A tyrosine on one of the target's helices, with several arginines nearby, marks the site that this antibody Fv is modelled to cover. The target is the GST N-terminal domain of probable glutathione S-transferase 6 from Caenorhabditis elegans. Every statement about binding rests on predicted structures, and nothing was measured.

Target: VHYKLVYFPLRARAEIARQIFAYAGQDYSEENLSFEQWPARKNNTPFGQLPILEVDGKPLGQSYAIARYLAREFGIAG

Starting Fv: VH: QVQLVQSGAEVKKPGASVKVSCKASGYVSILYSIHWVRQAPGQGLEWMGETFLRLTYITYNEKFKGKATMTRDTSTSTAYMELSSLRSEDTAVYYCTILDILNPPRGYWGQGTLVTVSS VL: DIVMTQTPLSLSVTPGQPASISCRSSQSLLDHDGDSDLEWYLQKPGQSPKLLIYKGSNRLSGVPDRFSGSGSGTDFTLKISRVEAEDVGVYYCFQRLWESFTFGQGTKLEIK

The two are predicted to dock like this:
Amino acid sequence: VHYKLVYFPLRARAEIARQIFAYAGQDYSEENLSFEQWPARKNNTPFGQLPILEVDGKPLGQSYAIARYLAREFGIAG
Amino acid sequence: QVQLVQSGAEVKKPGASVKVSCKASGYVSILYSIHWVRQAPGQGLEWMGETFLRLTYITYNEKFKGKATMTRDTSTSTAYMELSSLRSEDTAVYYCTILDILNPPRGYWGQGTLVTVSS
Amino acid sequence: DIVMTQTPLSLSVTPGQPASISCRSSQSLLDHDGDSDLEWYLQKPGQSPKLLIYKGSNRLSGVPDRFSGSGSGTDFTLKISRVEAEDVGVYYCFQRLWESFTFGQGTKLEIK
Repeated sequence: VHYKLVYFPLRARAEIARQIFAYAGQDYSEENLSFEQWPARKNNTPFGQLPILEVDGKPLGQSYAIARYLAREFGIAG
Repeated sequence: QVQLVQSGAEVKKPGASVKVSCKASGYVSILYSIHWVRQAPGQGLEWMGETFLRLTYITYNEKFKGKATMTRDTSTSTAYMELSSLRSEDTAVYYCTILDILNPPRGYWGQGTLVTVSS
Repeated sequence: DIVMTQTPLSLSVTPGQPASISCRSSQSLLDHDGDSDLEWYLQKPGQSPKLLIYKGSNRLSGVPDRFSGSGSGTDFTLKISRVEAEDVGVYYCFQRLWESFTFGQGTKLEIK
């Protein structure tokens, strides 16, 4: 499964996903959008917001929903 | 089960600081975050921010940036909140509560810490 | 920031009668799993808040079945089918999807 995290070149709301990837030792890629690139991309996101996580190209939105998804996928017990 | 025990009540003068602790006892998951909630006398609940006990992630309600500093000590499973430059309007009960990203919350709340700021 | 608006802000109810509290979010609380990330808390006098309902409609274990939550997206309701004296306190809705997380203003329930 290929994971790509899409956000600005900032920690902020994407950082929890990065921390979960690091904890699980899972590879992923990042696409960092410039402020100038974002308006053109916005309408192709599930909620008009970043971050998104692409899972084999399928986008998931909402930073905490992304975190929940990754925790389930990597078998991290609550 | 997790229990949250907060440090005791504090009386401070304007301009001072206070550091409130919140110790989690029992199993602490990587997915647990400690959230701080303020309640001024006779007022409602107000979310202040969160820190994870085992991940490096802290978020503040913008209203409290510069006023509150949240830290934690992973080895003792203790979260801390320091309030600086205290003013009378900082008089409130400060609660900690633990939330789990994945699982439903279990209602784990600290007992509250009353901070009174008076001359 | 998300605004969470509760109505009414105060309720006075005869014991044994139903009560209903509304919570409206300024932005949809529907997550990617199709759940609404809305919680209901009760704070009894002199106590810490306690969770009653999570994800809009799920009762926490140990919460009496006279409490029920409904709604999705932006509009939510907490109902108490038969109010008892122990139900006195302030009820808060809380959204846990969009940072910064947000409480409603609270609804004070009193016995007539």

Binder residues are marked HC (heavy chain) or LC (light chain) and numbered sequentially along each chain; unmarked residues are the target's. At the start, both chains meet that tyrosine, Tyr64. The HC also covers a greasy stretch around Ile16, Tyr23 and Ile76, while the LC faces Gln62, Arg68 and Arg72.

## Mutant 1: LC Trp98→Glu

LC Trp98, in CDR-L3, packs against Phe47, Gln49 and Gln62. With glutamate there, predicted affinity is higher, and this mutant becomes the current lead. The new side chain keeps Gln62, forms a salt bridge with Arg13 and hydrogen-bonds to Ser63 and its backbone. This polar corner probably suits a carboxylate better than an indole, and LC His32 takes over the Phe47 contact.

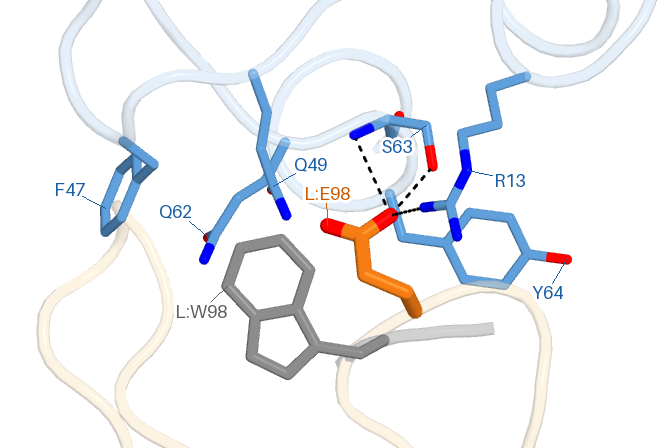
LC Trp98→Glu beside Arg13, Phe47, Gln62 and Ser63, with the old side chain gray, the new one orange and target residues blue. Here and below, any dashes link polar atoms that lie close in one sampled model; the text follows the consensus of the predictions, so the two can differ.

## Mutant 2: HC Leu55→Met

HC Leu55, in CDR-H2, rests on Gln19. The substitution is predicted to be harmless but no help, so the current lead stands. Methionine also reaches Ile16 and Ile20, though HC Ile30 loses touch with Ile76, possibly offsetting the extra packing.

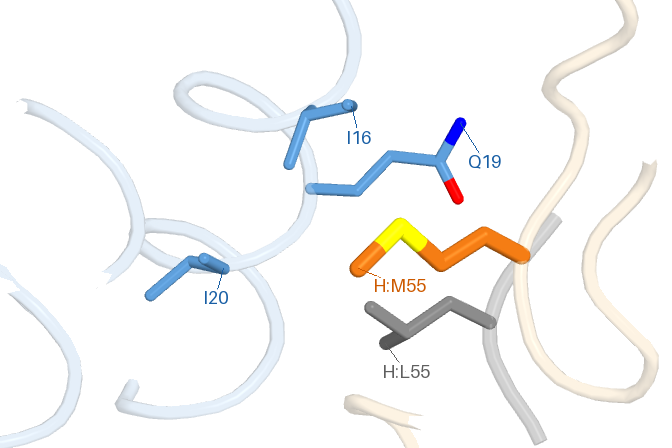
HC Leu55→Met with Ile16, Gln19 and Ile20.

## Mutant 3: HC Leu55→Met, HC Pro105→Glu, LC Asp33→Glu

HC Leu55 touches Gln19, HC Pro105 has no stable contact, and LC Asp33 in CDR-L1 pairs with Arg68 and Arg72. The combination is predicted to bind better and becomes the current lead, carrying all three substitutions forward.

LC Glu33 keeps both salt bridges, and its longer side chain also packs against Arg68. HC Met55 again adds Ile16 and Ile20. HC Glu105 finds no partner, though its charge may complement this arginine-rich surface. LC Glu99 now pairs with Arg13, while LC Glu98 is left with Gln62 and Ser63. Methionine alone was neutral, which points to the glutamates or the combination without singling out either.

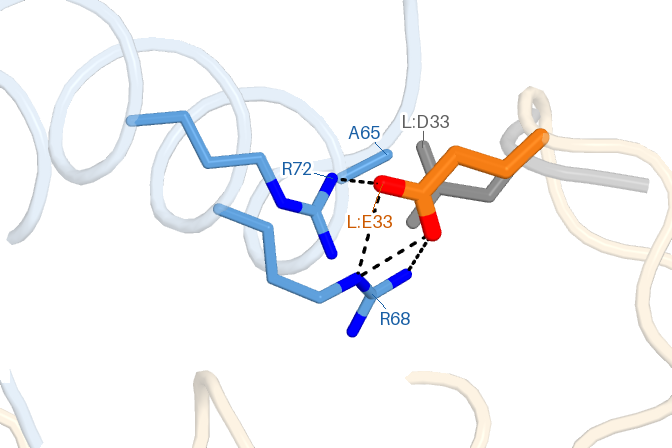
LC Asp33→Glu with Ala65, Arg68 and Arg72.

## Mutant 4: HC Tyr57→Ile

HC Tyr57 lies against Ile16. Predicted affinity holds steady, and the current lead is kept. Isoleucine touches Glu15, Ile16 and Gln19, but neighbouring residues lose packing on Ile16 and Ile20, which looks like an even trade.

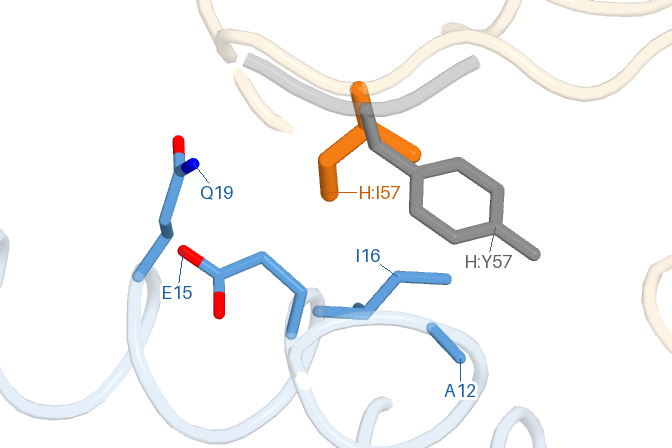
HC Tyr57→Ile with Glu15, Ile16 and Gln19.

## Mutant 5: HC Ser29→Thr, HC Tyr57→Met, HC Arg106→Leu

HC Ser29 sits against Gly78, HC Tyr57 against Ile16, and HC Arg106 only grazes Gly78. This mutant comes out behind in the prediction. HC Thr29 keeps its contact, HC Met57 adds Glu15, and HC Leu106 has no lasting partner. Packing on Ile16 and Ile20 thins, but it did so in mutant 4 without cost, so the cause is unclear.

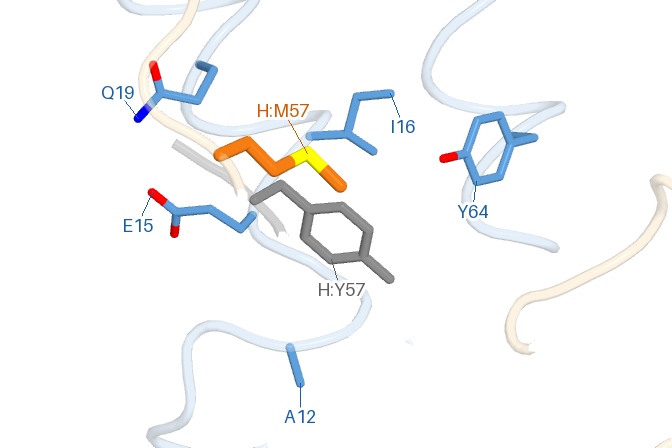
HC Tyr57→Met with Glu15, Ile16, Gln19 and Tyr64.

## Mutant 6: HC Thr56→Lys

HC Thr56 hydrogen-bonds to Gln19 through its backbone. Lysine leaves predicted binding about the same and is not adopted. The bond persists, as expected for one that needs no side chain.

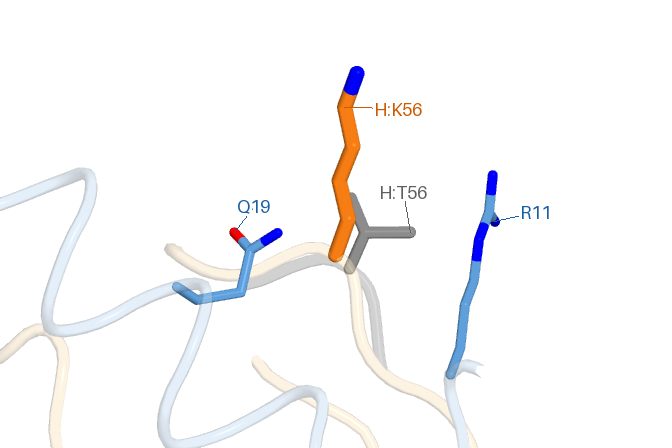
HC Thr56→Lys with Arg11 and Gln19.

## Mutant 7: HC Glu50→Asp

HC Glu50 forms a hydrogen bond with Tyr64. The mutant finishes level with the current lead in the prediction. Aspartate keeps the bond, suggesting that either length of acid can reach the tyrosine hydroxyl.

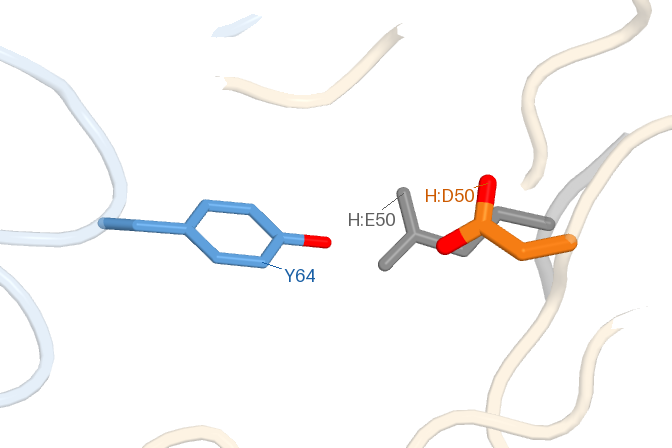
HC Glu50→Asp with Tyr64.

## Mutant 8: HC Asn103→Tyr

HC Asn103, in CDR-H3, merely brushes Gly78. The substitution is predicted to be neutral. The ring makes no consistent contact, so its bulk apparently goes unused.

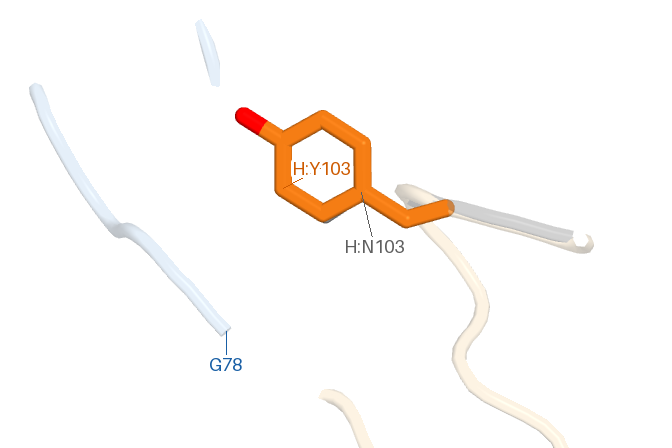
HC Asn103→Tyr with Gly78.

## Mutant 9: HC Asp100→Asn, HC Ile101→Leu, LC Glu98→Trp

HC Asp100 skims Gly78, HC Ile101 packs against Tyr64, and LC Glu98 engages Gln62 and Ser63. Together the substitutions are predicted to weaken binding. HC Asn100 settles on Gly78 and HC Leu101 keeps Tyr64, while tryptophan touches Gln49 and Gln62 but loses the Ser63 hydrogen bonds. Undoing mutant 1 is the likeliest cause, although the HC substitutions may contribute.

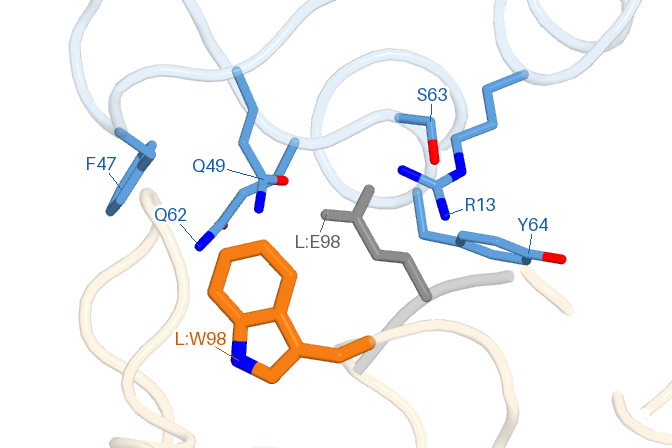
LC Glu98→Trp with Arg13, Gln49, Gln62 and Ser63.

## Mutant 10: HC Ile30→Arg, HC Glu50→Ser, LC Leu97→Phe

HC Ile30 packs against Tyr23, HC Glu50 bonds to Tyr64, and LC Leu97 lightly touches Gln62 and Tyr64. Predicted affinity is much lower. HC Arg30 still meets Tyr23 and LC Phe97 packs on Phe47 and Gln62, but HC Ser50 drops the Tyr64 bond, and packing on Ile16 and Ile20 diminishes. Both the missing bond and a positive charge on a greasy patch are plausible causes.

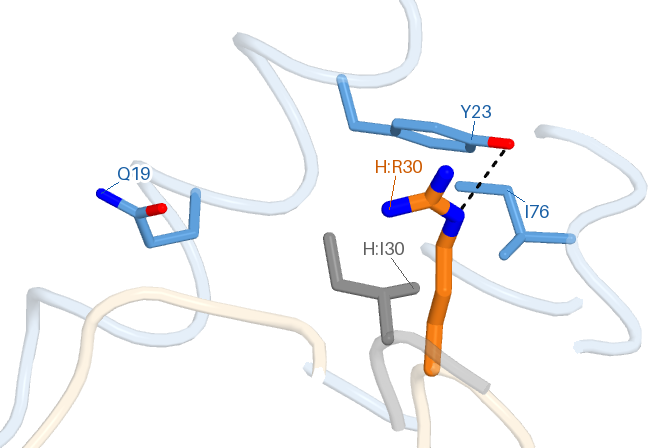
HC Ile30→Arg with Gln19, Tyr23 and Ile76.

## Mutant 11: LC Leu30→Phe

LC Leu30 makes a backbone hydrogen bond to Gln62. Phenylalanine is predicted to bind about equally well. The bond remains and the ring adds no contact, so it probably points away from the target.

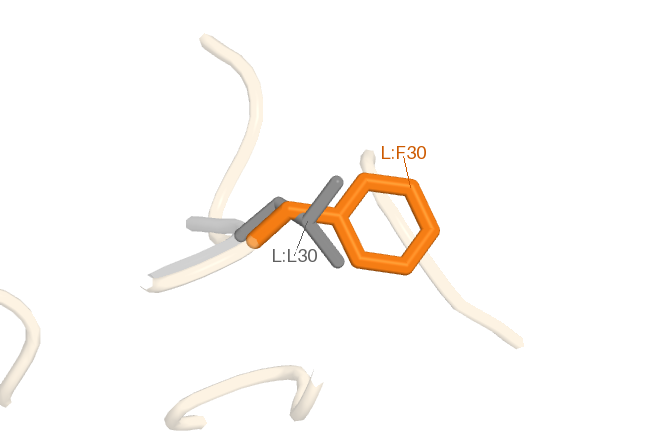
LC Leu30→Phe, with no target residue near enough to draw.

## Mutant 12: LC His32→Ser

LC His32 packs against Pro46, Phe47 and Leu60 and hydrogen-bonds to the Gly61 backbone, while its own backbone bonds to Gln62. The prediction shows no real change, and histidine stays. Serine gives up Pro46 and Leu60 but keeps both bonds and adds another to Gln62, which may compensate.

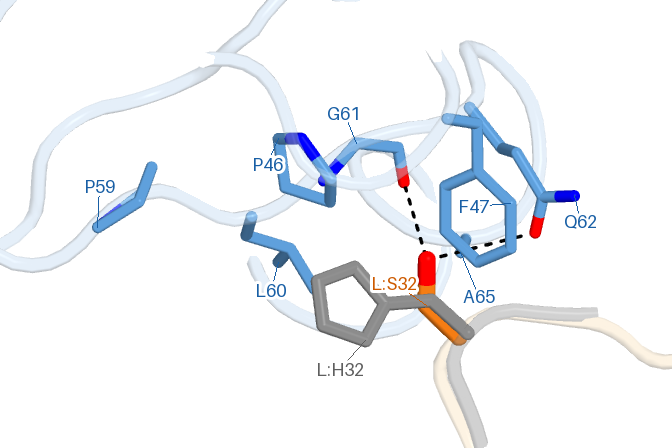
LC His32→Ser with Pro46, Phe47, Leu60, Gly61 and Gln62.

## Mutant 13: HC Ser29→Tyr, HC Ile30→Lys, LC Leu30→Glu

These positions meet Gly78, Tyr23 and, through the backbone, Gln62, respectively. The set is predicted to be very harmful. Each new residue keeps its partner, yet HC Leu31 loses Ala71, HC Met55 loses Ile20 and HC Thr56 loses its Gln19 bond. A bulky ring and a charge side by side in CDR-H1 may unsettle the HC. As in mutant 10, a cation replaces HC Ile30, but neither mutant isolates it.

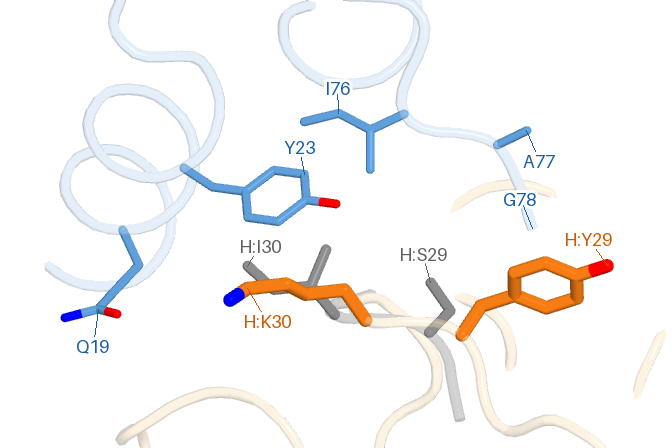
HC Ile30→Lys and HC Ser29→Tyr with Gln19, Tyr23, Ile76 and Gly78.

## Mutant 14: HC Ile101→Pro, HC Arg106→Met, LC Leu97→Val

HC Ile101 rests on Tyr64; HC Arg106 has only a glancing contact with Gly78, as does LC Leu97 with Gln62 and Tyr64. The mutant is predicted to bind far worse. Proline touches Arg68 instead of Tyr64, and the other two residues make no stable contact. Lost tyrosine packing and a constrained CDR-H3 backbone could explain this, though proline is not tested alone.

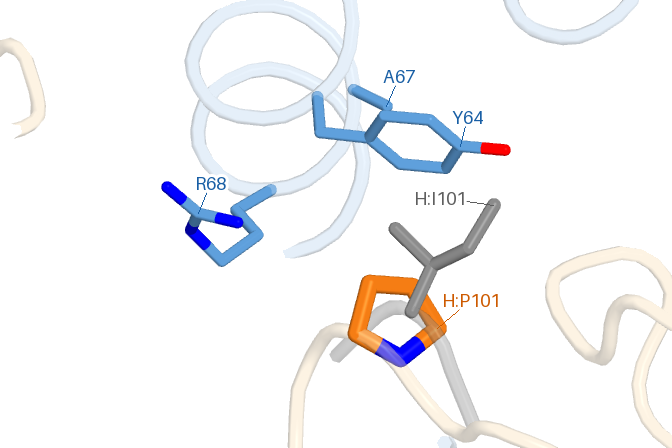
HC Ile101→Pro with Tyr64, Ala67 and Arg68.

## Mutant 15: LC Glu99→Asp

LC Glu99 packs against Arg13 and forms a salt bridge with it. Shortening it is predicted to be harmless, with no gain. Aspartate keeps both interactions, so charge seems to matter more than length here.

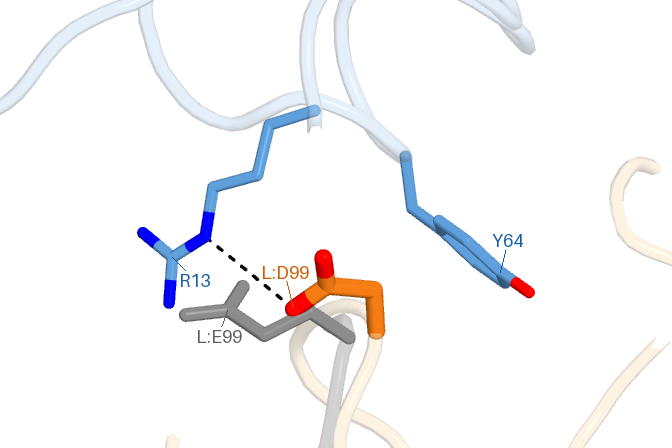
LC Glu99→Asp with Arg13 and Tyr64.

## Mutant 16: HC Tyr32→Trp

HC Tyr32 lies against Gly78, the last residue of the target sequence. Predicted affinity is essentially unchanged, and the current lead stays. Tryptophan makes the same contact, presumably because glycine offers a larger ring little more to cover.

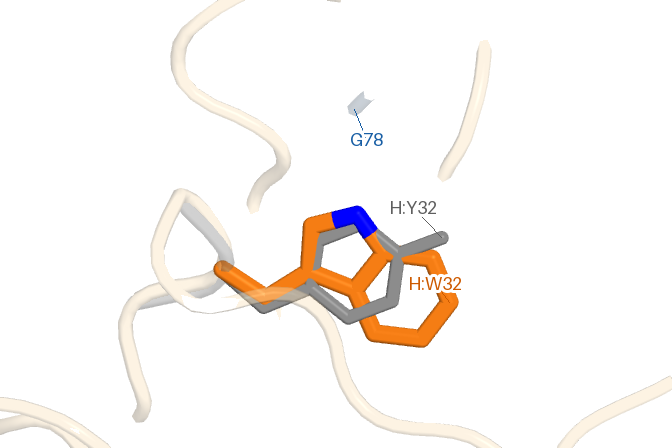
HC Tyr32→Trp with Gly78.

## What the target wants

The best design is mutant 3, which carries LC Trp98→Glu, LC Asp33→Glu, HC Leu55→Met and HC Pro105→Glu. It is predicted to bind far better than the starting Fv, with a confidently modelled interface.

Final Fv: VH: QVQLVQSGAEVKKPGASVKVSCKASGYVSILYSIHWVRQAPGQGLEWMGETFLRMTYITYNEKFKGKATMTRDTSTSTAYMELSSLRSEDTAVYYCTILDILNPERGYWGQGTLVTVSS VL: DIVMTQTPLSLSVTPGQPASISCRSSQSLLDHEGDSDLEWYLQKPGQSPKLLIYKGSNRLSGVPDRFSGSGSGTDFTLKISRVEAEDVGVYYCFQRLEESFTFGQGTKLEIK

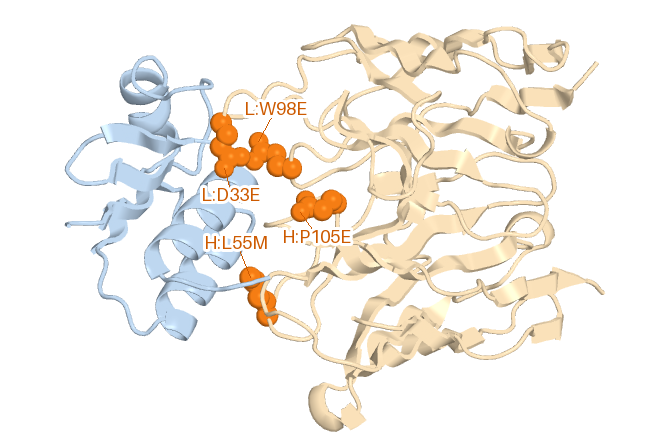
The final complex, with the target pale blue, the binder pale orange and side chains that differ from the start as orange spheres.

The predictions favor an acidic LC face: glutamate at LC 98 for Ser63, either acid at LC 99 for Arg13, and LC Asp31 and LC Glu33 against Arg68, with the latter also reaching Arg72. Only LC Glu98 shows a predicted gain on its own. Around Tyr64, they favor keeping a carboxylate at HC 50 and hydrophobic packing from HC Ile101 and LC Phe101. Nonpolar side chains at HC 30, 31, 52, 55 and 57 cover the stretch formed by Ile16, Ile20, Tyr23 and Ile76.

Single substitutions at HC 32, 56 and 103 or LC 30 and 32 make little predicted difference, and extra contacts alone do not ensure a gain. The predictions argue against tryptophan at LC 98. They also warn against a cation at HC 30, serine at HC 50, proline at HC 101, and replacing LC Leu97 or HC Arg106, though each of these is seen only alongside other substitutions.